A minibinder for an archaeal DUF302 domain-containing protein

A lysine on one of the target's helices is the most distinctive residue of this site, ringed in the starting complex by a glutamate, two tyrosines and a phenylalanine from the binder's sheet. The target is an archaeal DUF302 domain-containing protein, and the binder is 69 residues long. All the structures and binding outcomes here come from computation, and none has been measured.

Target sequence: MAKLYKTTTQKTPDEFIGDFKQNAKSQGFIVRKVFNMMEEFKSHGVEVDEKCEFHSIMVCNPQKAYKSIRENPIRGAILLPPKQVVVYKDDEGKTNIAYLALGTRIVSELLPEDKKFQKGLPESCEKIIKLIDGVK

Starting binder: VNIKLYNDPDDAPEVPEKVGGRDVLIEFYYNSDDGQYTVAIFYLDIEEYKFFFSSSEDEAYDYLDRLLQ

Structure prediction before any mutation:
Amino acid sequence: MAKLYKTTTQKTPDEFIGDFKQNAKSQGFIVRKVFNMMEEFKSHGVEVDEKCEFHSIMVCNPQKAYKSIRENPIRGAILLPPKQVVVYKDDEGKTNIAYLALGTRIVSELLPEDKKFQKGLPESCEKIIKLIDGVK
Amino acid sequence: VNIKLYNDPDDAPEVPEKVGGRDVLIEFYYNSDDGQYTVAIFYLDIEEYKFFFSSSEDEAYDYLDRLLQ
Repeated sequence: MAKLYKTTTQKTPDEFIGDFKQNAKSQGFIVRKVFNMMEEFKSHGVEVDEKCEFHSIMVCNPQKAYKSIRENPIRGAILLPPKQVVVYKDDEGKTNIAYLALGTRIVSELLPEDKKFQKGLPESCEKIIKLIDGVK
Repeated sequence: VNIKLYNDPDDAPEVPEKVGGRDVLIEFYYNSDDGQYTVAIFYLDIEEYKFFFSSSEDEAYDYLDRLLQ
């Protein structure tokens, strides 16, 4: 089963992102990149609302990710989408966080012979949810 | 608790248990990659995992005791 984990914080997007980076580092994760998506859209010629804030955080555990890809490279097609945490402001100015977590059933439908990944990806997703909860 | 802690996720066997009347498979291990003691619980009826993580071995044993009451 896949779930879209959603929560809010009283922190600004920048405050949440900063705290998330610290918490991730303390638990063996790294934030590889934070995309300011409004700047990305503008850099490609899209006219955007200057009040809009939308960030995408790429987070991974580099040791586990490397091992996982070496064990079965096709996992990489699944592994990257669940590792993006979105942070945005809603119409009321409140900071929202959303993260797509994949469960064992989804992985077993996609990679039925990869029993190790059917546990490993849900485990990683749950750790990312815990990182979010620890700083929201 | 009669579930043994393993020092590597790959070494931990799946131990059949009952949790709240539900059939589960439990793995109990330490993961050196993140310094976390892990209890992984596979619920057979829904075919999904739930996880408990802690940097404290004592906390993980306490969790197991509560889980299996």

That lysine is the target's Lys119, on a helix that also presents Pro122, Glu123, Glu126 and Lys127. The binder's second and fourth strands lie against this helix. The fourth strand also reaches the target's Gly103, Thr104 and Arg105, while binder loops meet its Lys64, Lys67 and Lys116. Each mutant is built on the best design so far, the incumbent, and compared with it. Mutations are always in the binder.

1. The first mutant pairs Y29I with E48D. The binder's Tyr29, on the second strand, hydrogen-bonds to the target's Lys119 and Glu123 and packs against Lys119. Glu48, on the fourth, hydrogen-bonds to the target backbone at Met1, Thr104 and Arg105. Probably, the pair leaves the binder holding the target far less tightly, and no reliable pose is predicted. Isoleucine has no hydroxyl and aspartate has a shorter reach, so either could be responsible.

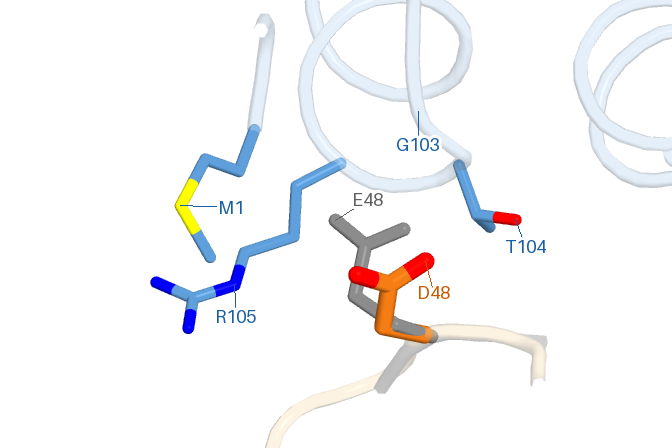
E48D, laid onto the earlier design's pose, near the target's Met1, Gly103, Thr104 and Arg105, with the old side chain gray, the new one orange and target residues blue. In every panel, a dashed line is a polar contact in that particular model; some don't hold up in repeat predictions, and the text doesn't count them.

2. D34Q comes with F53E. The binder's loop residue Asp34 forms salt bridges with the target's Lys64 and Lys127, and Phe53, on the fourth strand, rests on the target's Glu123, Glu126 and Lys127. The predicted interface is far poorer than the incumbent's, with no trustworthy placement of the binder. Removing a carboxylate from between lysines and adding one beside glutamates both look costly, though this mutant cannot separate them.

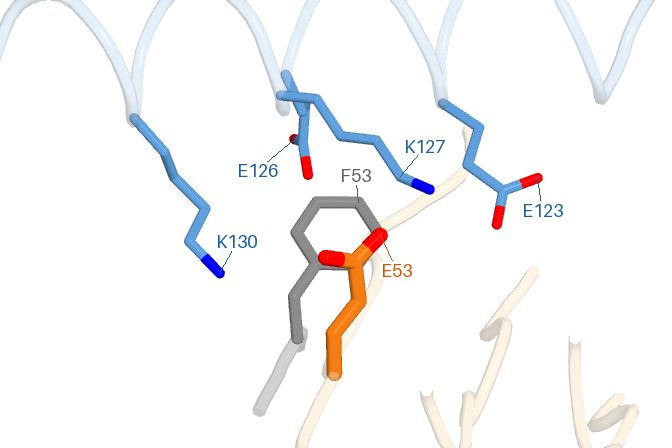
F53E beside the target's Glu123, Glu126, Lys127 and Lys130.

3. E27L changes a second-strand glutamate that both packs against the target's Lys119 and forms a salt bridge with it. From what the model says, the mutation likely has little effect on binding, and the incumbent stays. Leu27 keeps the packing without the charge, while the binder's Asp10 picks up a salt bridge to the target's Lys67. The original ion pair seems dispensable, although the new one may mask a small loss.

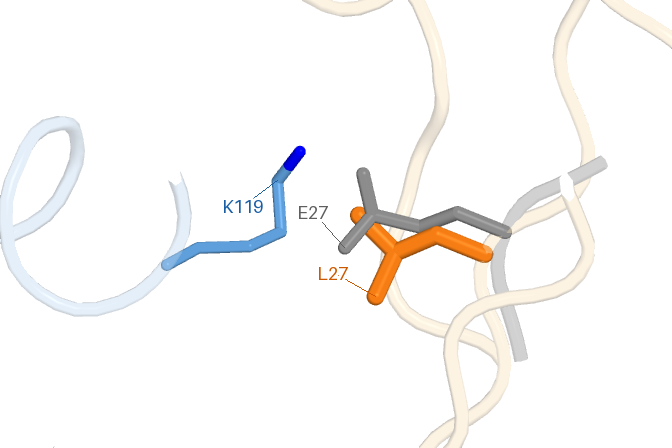
E27L beside the target's Lys119.

4. F51R and F53R replace both phenylalanines of the fourth strand. Phe51 covers the target's Lys119, Pro122, Glu123 and Glu126, and Phe53 continues along the helix to Lys127. With these mutations included, the binder is expected to underperform the incumbent by a wide margin, and the model cannot place it with confidence. Arginines might seem suited to the glutamates, but lysines flank the patch. I suspect the rings matter as flat covers for proline and the aliphatic stems of these charged side chains.

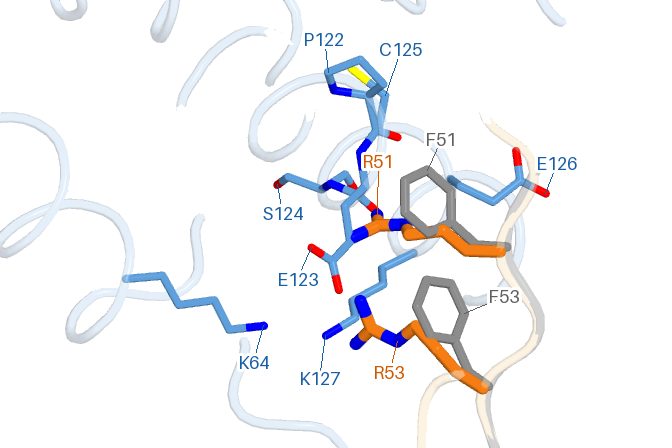
F51R and F53R, laid onto the earlier design's pose, near the target's Lys64 and the stretch from Pro122 to Lys127.

5. Y29E and F53H alter the tyrosine bonded to the target's Lys119 and Glu123 and the phenylalanine lying over its Glu123, Glu126 and Lys127. What the pair does, in the prediction, is reduce binding. Glu29 forms a salt bridge with Lys119 but loses the bond to Glu123, and His53 packs on Glu123 and Lys127 but no longer on Glu126. The new ion pair apparently cannot make up for what is lost at one or both positions.

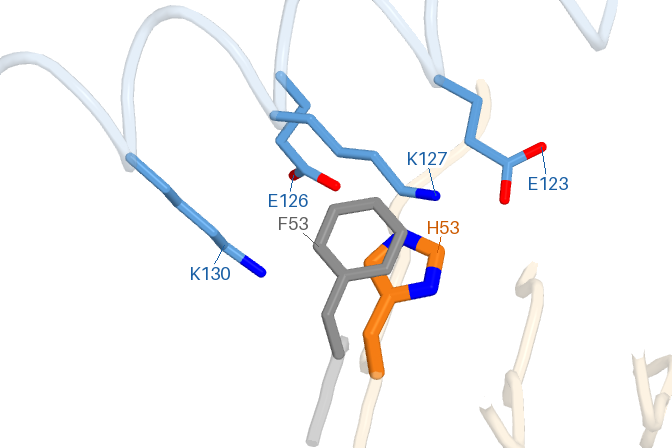
F53H beside the target's Glu123, Glu126, Lys127 and Lys130.

6. Y29H changes the same link between the target's Lys119 and Glu123, and E47K reverses the charge of a fourth-strand residue that only grazes its Thr104 and Arg105. This mutant, set against the incumbent, is a weaker predicted binder. His29 keeps a hydrogen bond to Lys119 but loses the packing and the bond to Glu123, while Lys47 remains peripheral. The shorter ring is the likelier cause, though a positive charge near Arg105 may contribute.

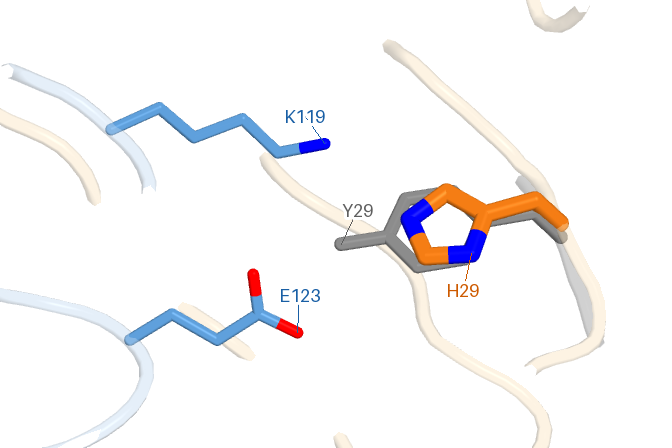
Y29H beside the target's Lys119 and Glu123.

7. E27S and E47L remove two carboxylates, the first paired with the target's Lys119 and the second hardly in contact with its Thr104 and Arg105. Probably, they leave the binder holding the target about as tightly, so neither is kept. Ser27 hydrogen-bonds to Lys119, and Leu47 packs against Arg105. Taken with E27L, this suggests that position 27 accepts quite different ways of touching the lysine.

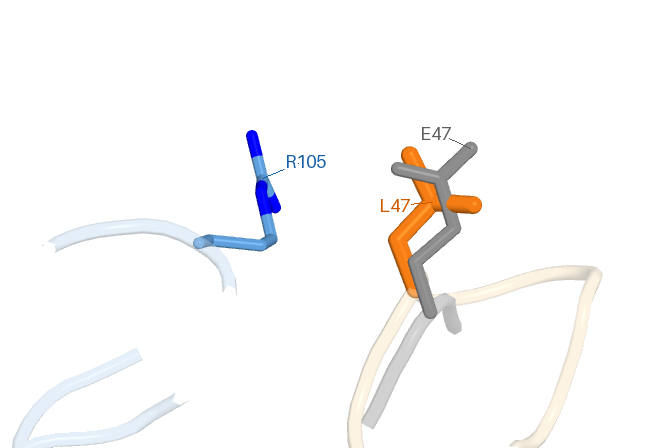
E47L beside the target's Arg105.

8. Y29K, on its own, replaces the ring that packs on the target's Lys119 and the hydroxyl that bonds to Lys119 and Glu123. The modelled interface is much worse than the incumbent's, and no dependable pose emerges. A tyrosine hydroxyl can accept a hydrogen bond from lysine while donating one to glutamate. An amine can only donate, and would probably repel Lys119 as well.

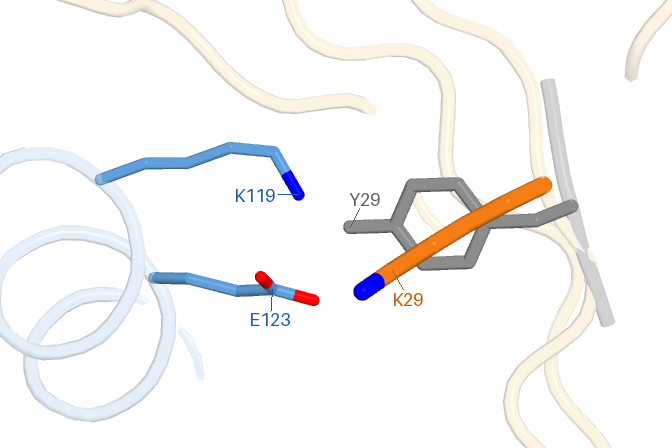
Y29K beside the target's Lys119 and Glu123.

9. Y49H changes a fourth-strand tyrosine whose contact is packing against the target's Lys119. From what the model says, it likely enhances binding, and this mutant becomes the incumbent. His49 still touches Lys119, but now also packs on the target's Thr104 and hydrogen-bonds to it, with a backbone hydrogen bond besides. The binder's Phe42 gains packing on Thr104, and Glu48 on Met1. The smaller polar ring plausibly lets the strand settle closer to this part of the target.

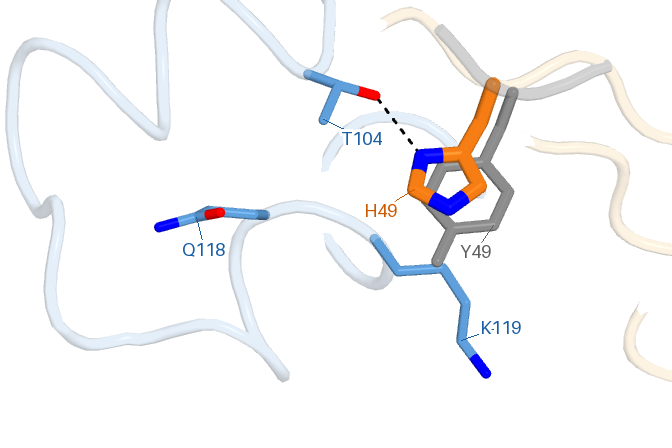
Y49H among the target's Thr104, Gln118 and Lys119.

10. D33M comes with F42L. In the incumbent, the loop residue Asp33 packs on the target's Lys64, and Phe42, on the third strand, packs on its Thr104. With both included, the binder is predicted to outbind the incumbent, and they are carried forward. Met33 lies across the target's Gln63, Lys64 and Lys67 and makes a backbone hydrogen bond to its Asn61, whereas Leu42 scarcely reaches Thr104. The binder's Asp34 gains packing on Lys64 but sits close to the like-charged Glu123. Methionine spreading over these long side chains is the tempting explanation, but neither mutation is tested alone.

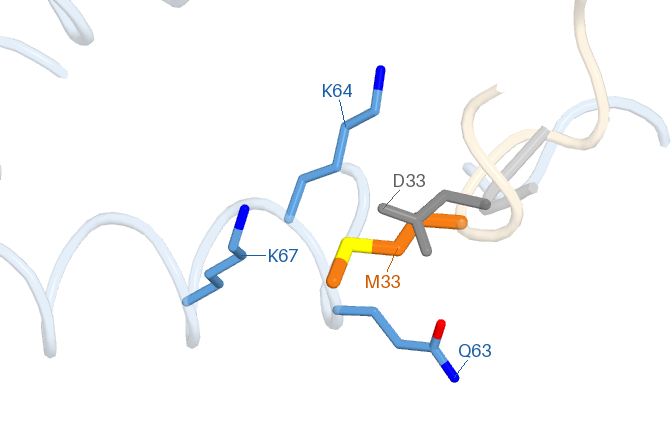
D33M beside the target's Gln63, Lys64 and Lys67.

11. N31E and E47Q come next. Asn31, on the second strand, only brushes the target's Lys64. Glu47, in the current complex, makes a backbone-to-backbone hydrogen bond with the target's Arg105 and a hydrogen bond to its Ser108. What the pair does, basically, is leave predicted binding where it was, and it is not kept. Glu31 packs on Lys64 without forming a salt bridge, and Gln47 keeps the backbone bond but drops Ser108. The binder's Met33 and Asp34 lose some packing, so small gains and losses may cancel.

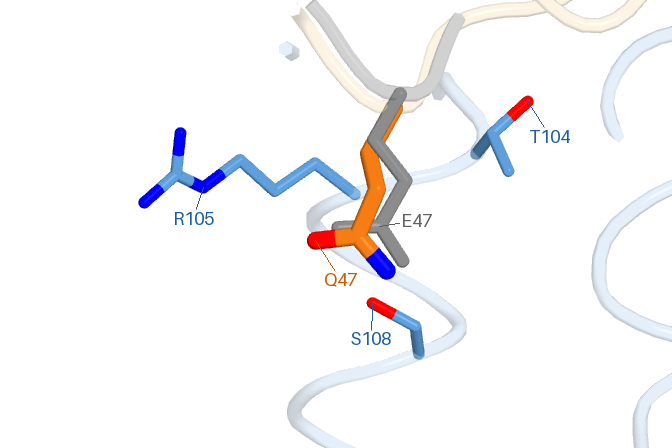
E47Q beside the target's Thr104, Arg105 and Ser108.

12. E47S and E48D shorten neighboring glutamates. Glu47 bonds to the target's Arg105 and Ser108, and Glu48 bonds to its backbone at Met1, Thr104 and Arg105. This mutant, set against the incumbent, is computed to be a weaker binder. Ser47 is almost out of contact, and Asp48 retains only the bond to Thr104. Since aspartate keeps the charge, reach seems to be the issue at position 48, though the loss at 47 may share the blame.

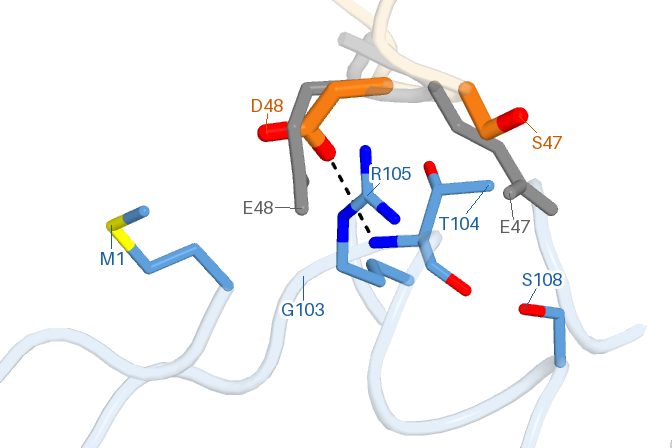
E48D and E47S near the target's Met1, Gly103, Thr104, Arg105 and Ser108.

13. N31D and Q36S change the asparagine at the fringe of the target's Lys64 and a third-strand glutamine hydrogen-bonded to its Lys127. Probably, they leave the binder holding the target more tightly, and the mutant takes over as incumbent. Asp31 forms a salt bridge with Lys64, which Glu31 did not, and Ser36 preserves the bond to Lys127. The binder's Asp34 is no longer close to Glu123, and Tyr29 trades packing on Lys119 for a hydrogen bond. Better electrostatics are a reasonable reading, but the credit belongs to the pair.

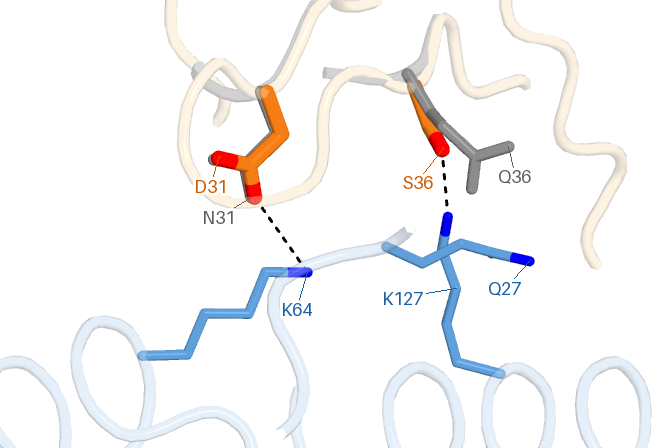
Q36S and N31D near the target's Gln27, Lys64 and Lys127.

14. Y29E is now made alone, replacing the tyrosine hydrogen-bonded to the target's Lys119 and Glu123. The interface is predicted to be far worse than the incumbent's, with no convincing pose. A carboxylate could suit Lys119 but should repel Glu123, the mirror image of the difficulty with lysine here. The contacts do not explain why the penalty was milder alongside F53H in the starting design.

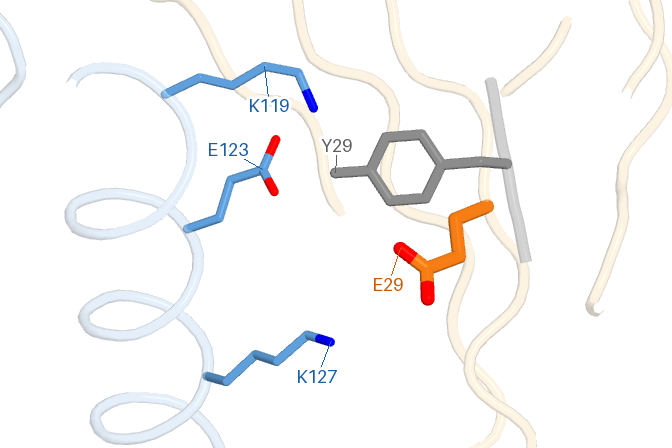
Y29E near the target's Lys119, Glu123 and Lys127.

15. F51Y adds a hydroxyl to the ring that covers the target's Lys119, Pro122, Glu123 and Glu126. From what the model says, it likely diminishes binding. Tyr51 hydrogen-bonds to the backbone of Lys119 but stops packing on that residue. Elsewhere the binder's Tyr29 and Glu48 gain some packing, while Asp31 comes close to the target's Glu123. Accommodating the hydroxyl may shift the sheet enough to cost more than the new bond returns.

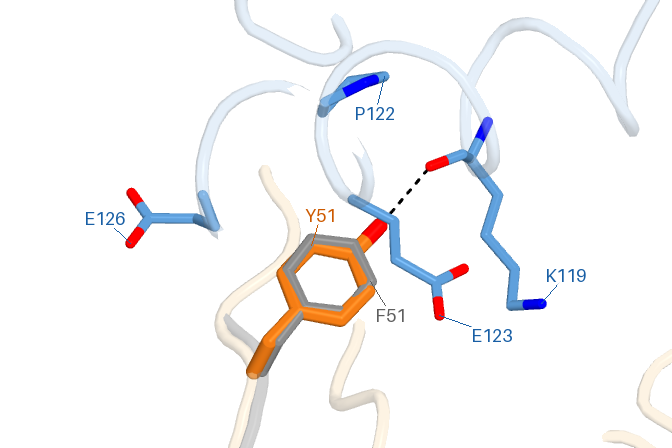
F51Y beside the target's Lys119, Pro122, Glu123 and Glu126.

16. Y29E is paired with L42D. Tyr29 links the target's Lys119 and Glu123, while Leu42 makes only glancing contact with its Thr104. With these included, the binder is expected to fall far short of the incumbent, and its pose is unresolved. Y29E already does this alone, so we learn little about Asp42 except that it offers no rescue.

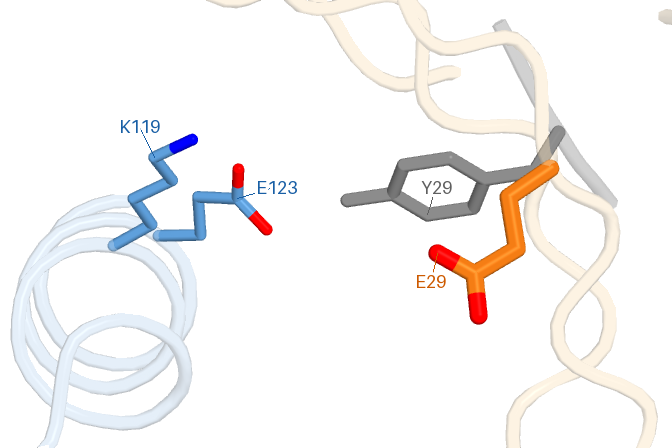
Y29E beside the target's Lys119 and Glu123.

17. D10N neutralizes a loop aspartate that forms salt bridges with the target's Lys67 and Lys116, though it also lies near the target's Glu71. What it does, in the model, is reduce binding. Asn10 keeps only a hydrogen bond to Lys116, and the binder's Met33 loses its backbone bond to Asn61. Attraction to the lysines appears to outweigh repulsion from the glutamate.

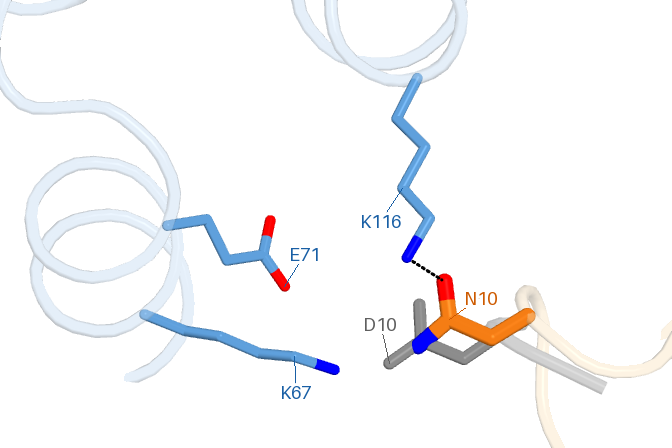
D10N among the target's Lys67, Glu71 and Lys116.

The best design overall is mutant 13, carrying N31D, D33M, Q36S, F42L and Y49H. It is predicted to bind far better than the starting design, and its interface is modelled with confidence.

Final binder: VNIKLYNDPDDAPEVPEKVGGRDVLIEFYYDSMDGSYTVAILYLDIEEHKFFFSSSEDEAYDYLDRLLQ

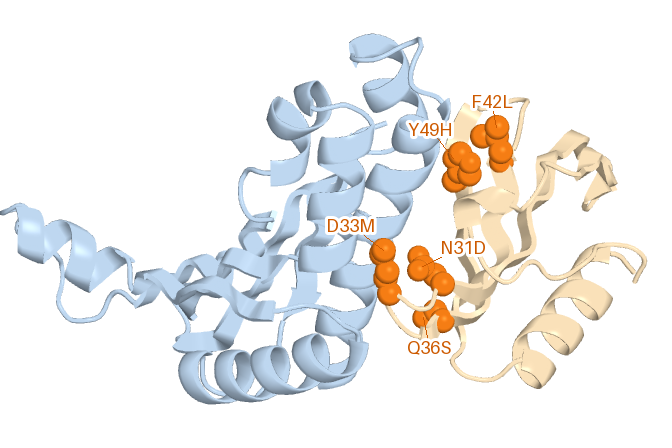
The whole final complex, with the target pale blue, the binder pale orange and side chains that differ from the start as orange spheres.

Along the target's Lys119 helix, the predictions favor uncharged rings: Tyr29 to bond with both Lys119 and Glu123, and Phe51 and Phe53 to cover the surface out to Lys127. Toward the target's Thr104 they favor the compact, polar His49 and the full-length Glu48, which reaches the target backbone. Around the target's Lys64, Lys67, Lys116 and Lys127 they favor aspartates at binder positions 10, 31 and 34, with Met33 for packing and Ser36 for a hydrogen bond. Of these, the evidence for 31, 33, 34, 36, 48 and 53 comes only from paired mutations. Positions 27 and 47 look more permissive.

The predictions argue against replacing Tyr29, putting charges in place of the phenylalanines, adding a hydroxyl at 51, shortening Glu48 or neutralizing Asp10. On this highly charged target, they favor carboxylates where lysines cluster, and neutral aromatic side chains where lysines and glutamates sit side by side.